# Building a nanobody onto the face of an Alba-like protein

The target is an Alba-like domain-containing protein from the amoeboid organism *Naegleria*, and the sequence used may be one domain of it. Alba-like proteins are best known for binding DNA or RNA.

Target: MSTSSNVPQGKQDDNKIQVSATKQSLSFYVYLSKKFLKNNEEIELSGLGSAINTVVSCAEILKNQKLATISKIQTSTVPVSSKNEQSFQKAKIQIYLKKTAGFDAIIQKQEEEQEERKKQKEQK

The binder is a nanobody of 126 residues, a single antibody domain that grips with three loops: CDR1, CDR2 and CDR3. Residues are numbered sequentially along each chain as shown.

Starting binder: QVQLVESGGGLVQAGGSLRLSCAASGRTFSTYDMGWFRQAPGKEREIVGAIDKNGSFTYYADSVRGRVTISRDYAQNTVYLQMNSLKPEDTAVYYCAALFFTRSSDGGSRRVSFYWGQGTQVTVSS

Structure prediction before any mutation:
Amino acid sequence: MSTSSNVPQGKQDDNKIQVSATKQSLSFYVYLSKKFLKNNEEIELSGLGSAINTVVSCAEILKNQKLATISKIQTSTVPVSSKNEQSFQKAKIQIYLKKTAGFDAIIQKQEEEQEERKKQKEQK
Amino acid sequence: QVQLVESGGGLVQAGGSLRLSCAASGRTFSTYDMGWFRQAPGKEREIVGAIDKNGSFTYYADSVRGRVTISRDYAQNTVYLQMNSLKPEDTAVYYCAALFFTRSSDGGSRRVSFYWGQGTQVTVSS
């Protein structure tokens, strides 16, 4: 497998996150959103069905932390199939988040707080 | 592919400490974000913390913030979770995960996929 397709060589297509309702917690998607925003001016969070609640909650957390602003919200109904015999429809949301001018400074402060806690624990 | 083996679990009294280790084998350890997750009986699996592939960005769940530290050792291909001030509610199976991104089959979007370890039990007694 070529490593150049999976190794960062500058900007990648890592700006769209598909949220799962059952696989990971809200905190995990906040982590991913912050990671993707470090390298992108705008990201998209999307989710189907019950994942919509997680998408909205994640976007609100980033907005309240002043890390991003919501630039667009789009809703749709999409077909989903897990078998050849039947397909069904699910609601979908896409929320586009634009990085704020203060993003880097806020992330820096959050990382400095974690580093200070690490130093204190390593002294013990 | 990557294989992950957790160790360091066990029985510990409340207030105690444990250090979990996750040894990765296979190629490309340095290309993955790594995470620690846990699952208590009857509960859904939840993230405990994550560290990006360069070690420059870490994340901790609110339920453990200030009590755990995640780190990685590129020479040993190992990720650690140091847990302090343990509480009975920290009792769970702890899983190590390597995170990678794939394209969704509906085109355009990326999905997070995981290689999971087998887990290590942590039991905190009162």
């Amino acid at each position: 497998m070529s490593t150049s397709s999976n190794v960062p060589q500058g900007k990648q297509d890592d700006n769209k996150i598909q949220v799962s309702a059952t696989k990971q917690s809200l905190s995990f998607y906040v982590y991913l959103s912050k990671k993707f925003l470090k390298n992108n001016e705008e990201i998209e969070l999307s989710g189907l069905g019950s994942a919509i609640n997680t998408v909205v909650s994640c976007a609100e957390i980033l907005k309240n932390q002043k890390l991003a602003t919501i630039s667009k919200i789009q809703t749709s109904t999409v077909p989903v199939s897990s078998k050849n015999e039947q397909s069904f429809q699910k609601a979908k949301i896409q929320i586009y988040l634009k990085k704020t001018a203060g993003f880097d400074a806020i992330i820096q402060k959050q990382e400095e707080e974690q580093e200070e806690r690490k130093k204190q624990k390593e002294q013990k | 592919q990557v294989q992950l083996v957790e160790s360091g679990g066990g029985l510990v009294q409340a207030g105690g400490s444990l250090r979990l280790s996750c040894a990765a084998s296979g190629r490309t350890f340095s290309t993955y974000d790594m995470g620690w997750f846990r699952q208590a009986p009857g509960k859904e699996r939840e993230i405990v913390g994550a560290i990006d592939k360069n070690g420059s960005f870490t994340y901790y769940a609110d339920s453990v913030r200030g009590r755990v530290t995640i780190s990685r050792d590129y020479a040993q291909n190992t990720v650690y979770l140091q847990m302090n001030s343990l509480k009975p509610e920290d009792t769970a199976v702890y899983y190590c995960a390597a995170l990678f991104f794939t394209r969704s089959s509906d085109g355009g979007s990326r999905r997070v996929s995981f290689y999971w370890g087998q887990g290590t039990q942590v039991t905190v007694s009162s």

The site centers on a target helix running from about L26 to K38. One side of it is greasy, with F28, Y31, L32 and F36; K34, K35 and K38 add positive charge. Beside it lie a strand containing K16 and Q18, a loop with the acidic D14, and a second helix that includes Q110, Q114 and K118.

In the starting pose, the binder's CDR3 lays L99, F101, V112 and F114 against the greasy part of the helix. CDR2 adds A50, F57 and Y59 around the target's Y31, while D33 in CDR1 pairs with K35.

Every structure here is a computer prediction, and each verdict on binding is calculated from such predictions, not measured. Whether any of these designs binds in reality is unknown. Each trial is compared with the running best, which changes only when a trial improves on it.

## Around K35 and F28

Trial 1 is D52K, in CDR2. The edit is predicted to destabilize the complex, so D52 stays. In the running best, D52 only grazes the target's K35. The lysine's own contacts can't be read reliably from the model. A likely reason for the loss is charge: the edit swaps a negative side chain near K35 for a positive one, which K35 should repel.

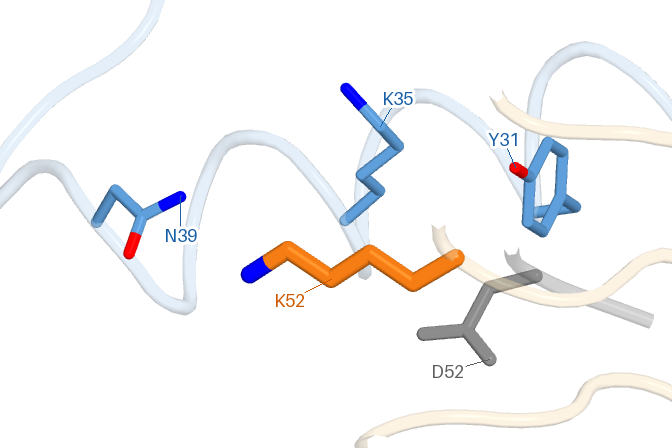
D52K in close-up, with the old side chain in gray, the new one in orange and the target's Y31, K35 and N39 in blue. In every panel, a dashed line is a polar contact in that particular model; some don't hold up in repeat predictions, and the text doesn't count them.

Trial 2 is F114Q, near the end of CDR3. Predicted affinity is about the same, and F114 is kept. The phenylalanine rests against Q24 and F28 of the target. Glutamine is polar and has no ring, so a loss would have been a fair guess, but none appears. The new pose is too uncertain to show what, if anything, replaces the old contact.

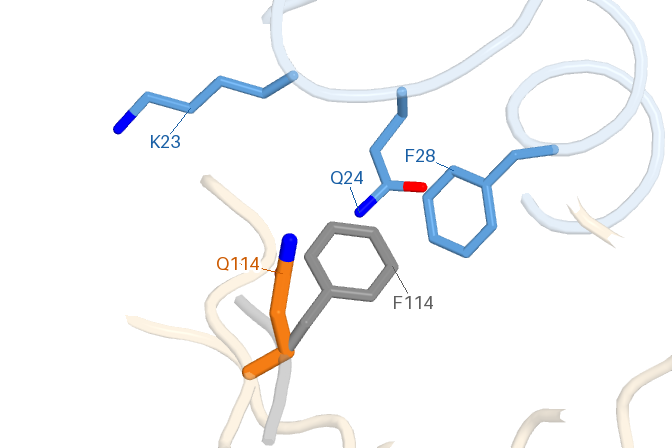
F114Q, shown with the target's K23, Q24 and F28.

Trial 3 is F114R, at the same position. This time predicted affinity decreases, and F114 remains in place. The contact at stake is again the one with Q24 and F28, and again the new side chain has no dependable placement. Glutamine also lacks the ring, yet it was tolerated, so the missing ring alone doesn't account for the result. Arginine's positive charge may be what this spot disfavors.

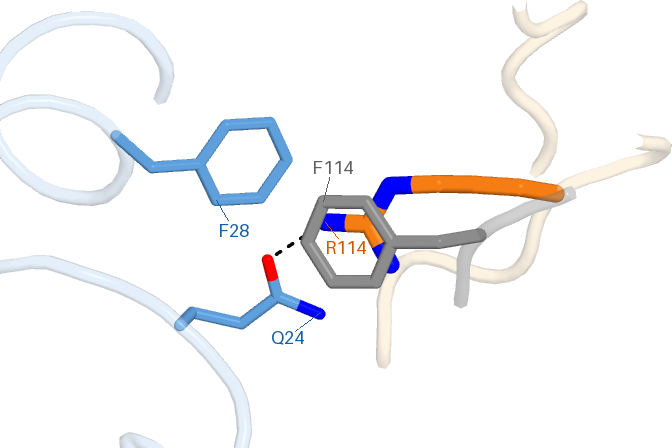
F114R, shown with the target's Q24 and F28.

Trial 4 is D33N, in CDR1. It brings no clear change in predicted affinity, and the running best keeps D33. The aspartate hydrogen-bonds to the target's Y31 and forms a salt bridge with K35, lying against that lysine as well. Asparagine is close in size but uncharged, so it can't form the salt bridge. The modelled contacts of N33 are not trustworthy enough to explain why so little is lost.

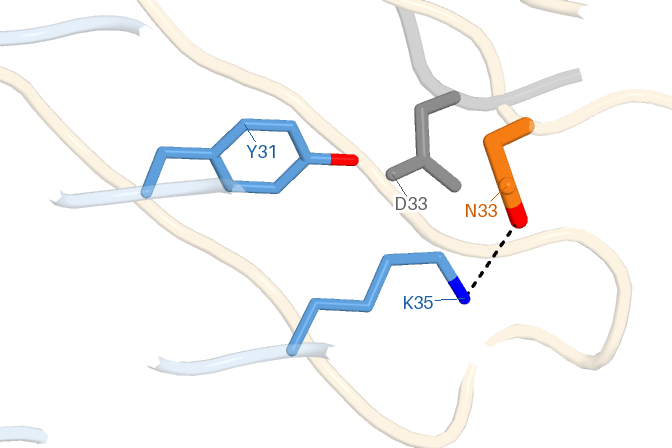
D33N, shown with the target's Y31 and K35.

## The CDR3 stretch at 106 and 112

Trial 5 combines D106Y and V112P, both in CDR3. Together they are predicted to stabilize the complex, and both are carried forward. Neither contact pattern explains the gain. Residue 106 has no lasting contact with the target as aspartate or as tyrosine, and residue 112 rests on F28 and L32 both as valine and as proline. Because the edits came as a pair, the credit can't be divided between them.

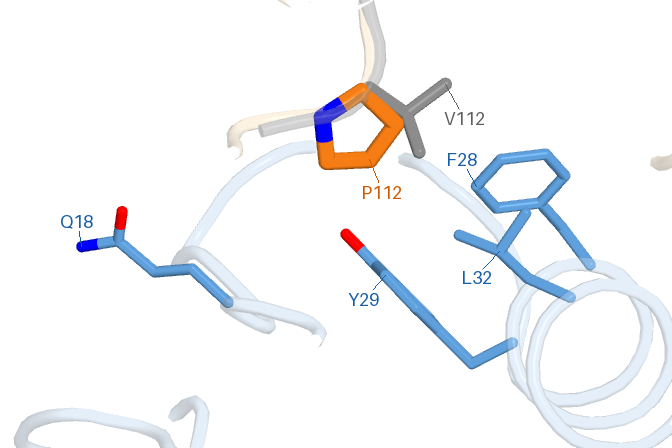
V112P, shown with the target's Q18, F28, Y29 and L32.

Trial 6 is P112M, which revisits one of those positions. It is predicted to destabilize the complex, so P112 stays. The proline sits against F28 and L32, while the methionine's position is not predicted with confidence. Methionine is greasy too, so polarity is not the problem. Its longer side chain may simply fit less well here than a compact one.

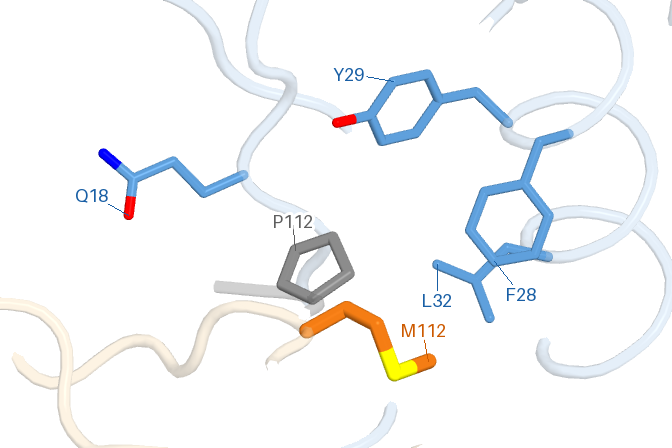
P112M, shown with the target's Q18, F28, Y29 and L32.

## CDR2 over the helix

Trial 7 is D52L, back at the position near K35. The result is a predicted loss, and D52 is retained. Leucine is greasy and uncharged, and the model gives no firm account of what it touches. Since aspartate itself only brushes K35, the loss is hard to trace to a single strong contact. Removing a negative charge beside a lysine is the plausible cause.

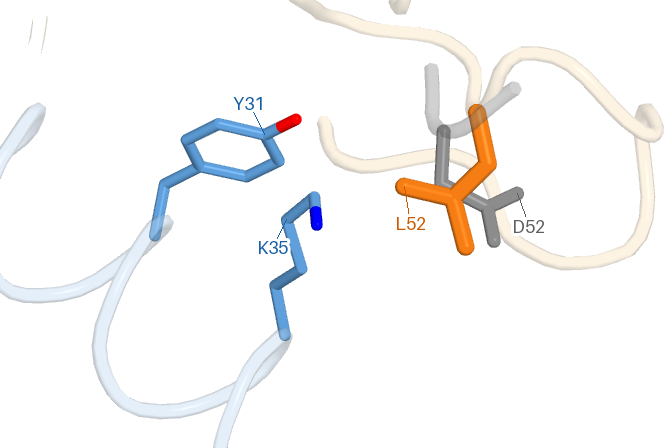
D52L, shown with the target's Y31 and K35.

Trial 8 is D52Y, a large aromatic at the same place. Predicted affinity is lower here too, and the aspartate survives again. Tyrosine could in principle lie against the helix, but no reliable pose shows it doing so. Lysine, leucine and tyrosine differ widely in size and polarity; what they share is the lack of aspartate's negative charge, which fits a preference for an acid near K35.

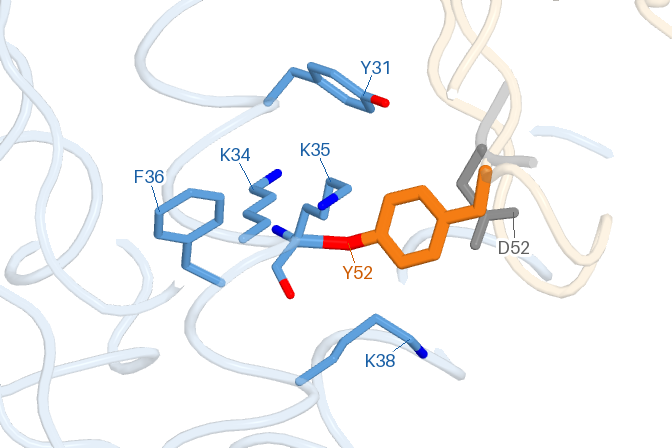
D52Y, shown with the target's Y31, K34, K35, F36 and K38.

Trial 9 is F57D, also in CDR2. Predicted affinity barely moves, and F57 is kept. The phenylalanine covers Y31, K34, K35 and K38 of the target. The aspartate gives up that broad contact for a salt bridge with K38, but it also lies near the target's E111, which has the same charge. Elsewhere, D33 no longer rests on K35, and two hydrogen bonds vanish: one from the backbone of S56 to K38, the other from T69 to K118. The new attraction may roughly offset these costs.

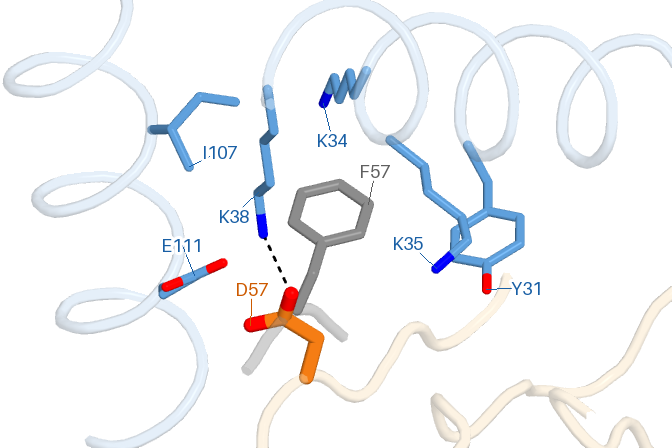
F57D, shown with the target's Y31, K34, K35, K38, I107 and E111.

Trial 10 pairs F57T with L99I, one edit in CDR2 and one in CDR3. The pair leaves predicted affinity about where it was, and neither edit is adopted. T57 merely grazes K38, far less than the phenylalanine covered. At 99, leucine has only slight contact with F28 and L32, and isoleucine has equally slight contact with F28 and Y31. The backbone of G66 gains a hydrogen bond to K121, while D33 loses its packing on K35 and the S56 and T69 hydrogen bonds disappear. The contacts alone would suggest a loss, so they don't explain the level result.

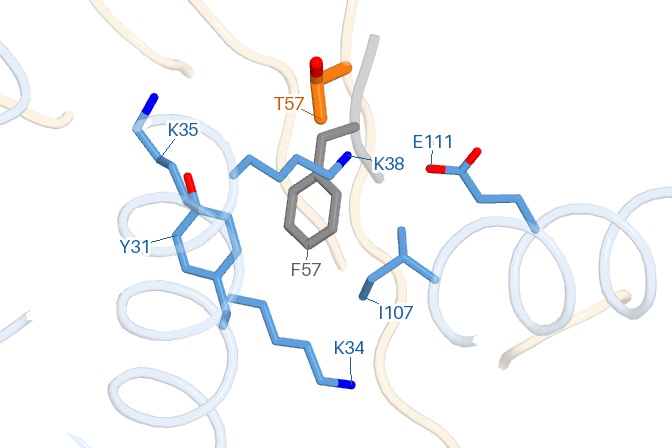
F57T from the paired trial, shown with the target's Y31, K34, K35, K38, I107 and E111.

## From F101 to the strand at K16

Trial 11 is F101I, in CDR3. It is predicted to destabilize the complex, so F101 stays. The phenylalanine lies against L32 and F36 on the greasy side of the target helix. Isoleucine is also greasy, but it is smaller and has no ring, so it probably fills this spot less well. Its exact placement is uncertain.

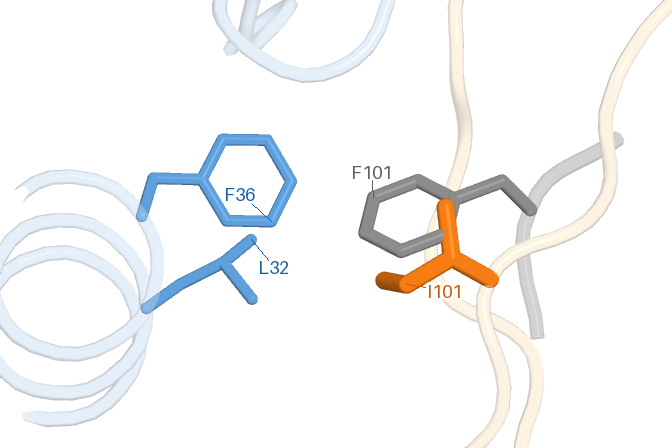
F101I, shown with the target's L32 and F36.

Trial 12 is T58S, in CDR2. There is no real change in predicted affinity, and T58 is retained. Threonine only skims the target's E111, and serine has no lasting contact at all. Away from the edit, S104 in CDR3 picks up a hydrogen bond to Q18. With so little contact at 58 to begin with, trimming the side chain has little to disturb.

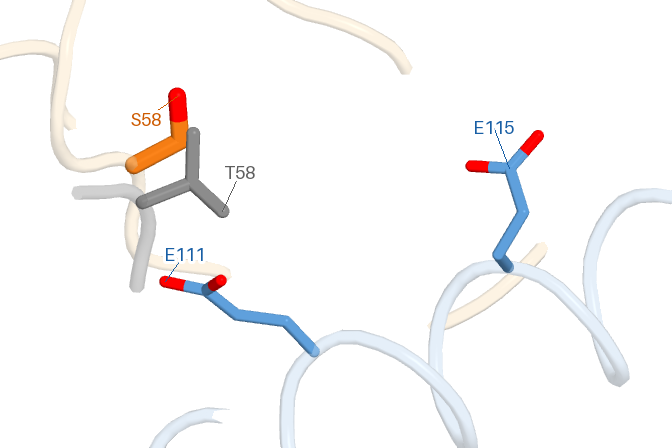
T58S, shown with the target's E111 and E115.

Trial 13 is F57T, now without a partner. Predicted affinity again holds about level, and F57 remains. As before, threonine reduces a broad contact with Y31, K34, K35 and K38 to a light touch on K38, and the S56 and T69 hydrogen bonds are lost. This isolates the edit: the level result of the earlier pair did not depend on L99I making up for a harmful F57T.

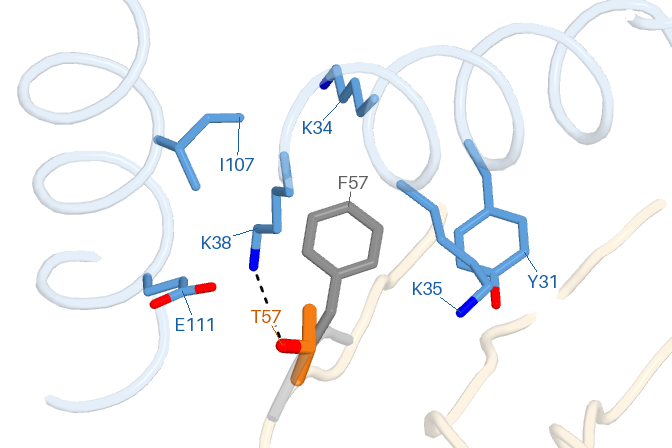
F57T on its own, shown with the target's Y31, K34, K35, K38, I107 and E111.

Trial 14 is R110V, in the part of CDR3 that runs beside the target's strand. It brings a large predicted gain, and V110 joins the running best. The arginine lies against the target's D13. The valine instead packs on F36, and its backbone pairs with the backbones of K16 and Q18. Nearby, R103 gains a salt bridge with D14, and S104 a hydrogen bond to Q18. A greasy side chain suits F36 better than a charged one, which probably contributes.

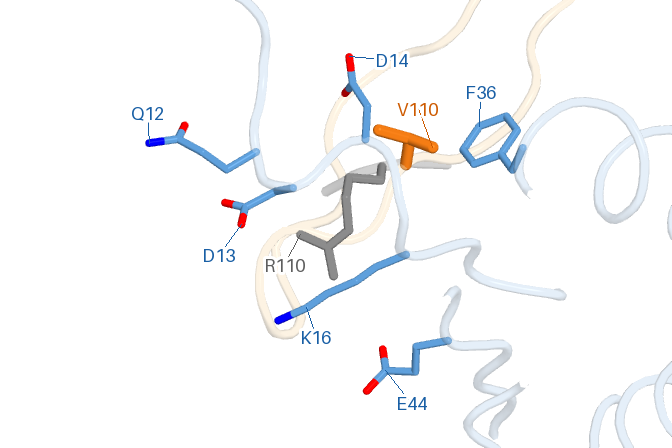
R110V, shown with the target's Q12, D13, D14, K16, F36 and E44.

## CDR1, and CDR3 over F28

Trial 15 is T31R, in CDR1. Predicted affinity stays about the same, and T31 is kept. Threonine has no steady contact with the target, and arginine finds only a faint one with P8 and Q9. Two changes elsewhere look unfavorable: R65 comes near the target's R117, which has the same charge, and the side chain of Y59 loses its hydrogen bond to the backbone of S27. An edit with so weak a hold of its own has little to offer.

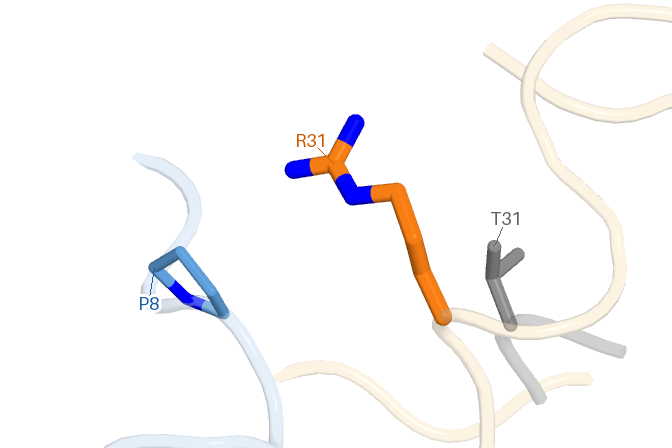
T31R, shown with the target's P8.

Trial 16 is L99W, in CDR3. It is predicted to stabilize the complex, and W99 is carried forward. The leucine makes only light contact with F28, Y31 and L32, whereas the tryptophan packs firmly on F28 and Y31. The binder's backbone also gains hydrogen bonds from R45 to S25 and from I47 to S27, and R65 now rests on Q110. In exchange, D33 loses its hydrogen bond to Y31, F57 its contact with K34, and Y59 its hydrogen bond to the backbone of S27. A large aromatic side chain probably suits the two target rings better than leucine does.

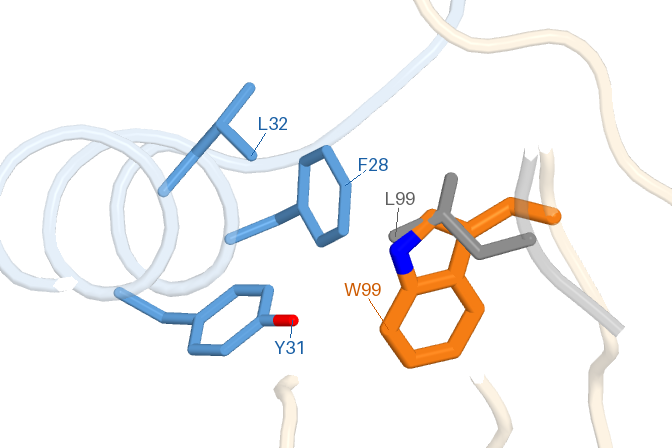
L99W, shown with the target's F28, Y31 and L32.

Trial 17 combines A50F in CDR2 with S109G in CDR3. The pair brings a large predicted loss, and both edits are dropped. F50 actually touches more than alanine did, reaching F28 as well as Y31. G109, with no side chain, only skims D14 and K16, where the serine rested on K16. D52 and F57 gain contacts with K35 and K34, and S104 gains a hydrogen bond to Q18. But F37 comes off F28, and the backbone hydrogen bonds of R45 and I47 are lost. The bulk of F50 may crowd the neighboring framework, though the pair can't show which edit does the harm.

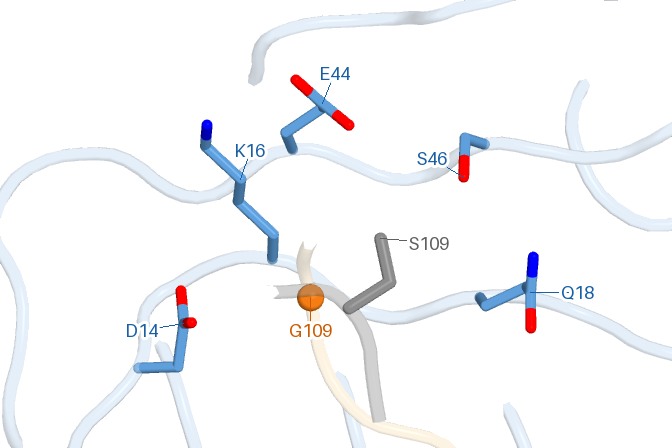
S109G, shown with the target's D14, K16, Q18, E44 and S46.

Trial 18 combines G107Y and G108A, at the outer part of CDR3. Predicted affinity is essentially unchanged, and both glycines stay. Each of them only grazes the target's K16. Y107 loses even that, while A108 keeps a similarly light touch. Neither position held much of the interface beforehand, which fits the flat result.

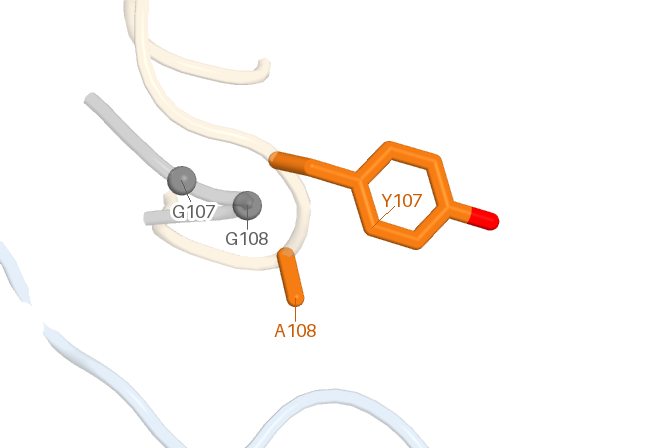
G107Y and G108A, with the old binder laid onto the new pose; no target residue is close enough to be drawn.

## The whole interface

The overall best is the running best from trial 16. It differs from the start by D106Y, V112P, R110V and L99W, and its predicted affinity is much higher than the starting design's.

Best binder: QVQLVESGGGLVQAGGSLRLSCAASGRTFSTYDMGWFRQAPGKEREIVGAIDKNGSFTYYADSVRGRVTISRDYAQNTVYLQMNSLKPEDTAVYYCAAWFFTRSSYGGSVRPSFYWGQGTQVTVSS

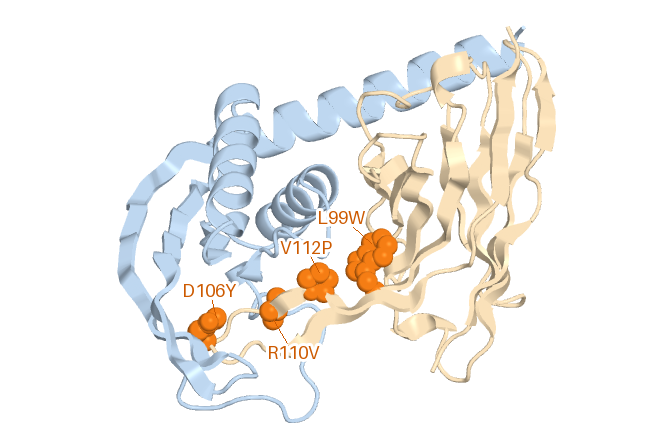
The whole complex, with the target in pale blue, the binder in pale orange and the side chains that differ from the start as orange spheres.

## What this target wants from a binder

The predictions favor a greasy, largely aromatic CDR3 over the target helix. Position 99 does best with a tryptophan on F28 and Y31, and position 101 favors phenylalanine over isoleucine against L32 and F36. Position 110 calls for a greasy residue such as valine, packed on F36 while its backbone pairs with K16 and Q18; arginine there fares much worse. At 112, proline is favored over methionine, though its advantage over valine was seen only together with D106Y.

Near K35, position 52 should stay acidic: lysine, leucine and tyrosine all lose predicted affinity, and in the best design D52 forms a salt bridge with K35. D33 does so too, but asparagine at 33 costs little in the predictions, so that charge looks less essential.

Other positions are more forgiving. F57 covers a wide area, yet aspartate and threonine do about as well. At 114, glutamine is tolerated but arginine is not, so a positive charge is best avoided there. Edits at 31, 58, and 107 with 108 change little, in keeping with their weak contacts. Finally, the small residues A50 and S109 are best left together as they are: replacing both is costly, and which one matters more remains open.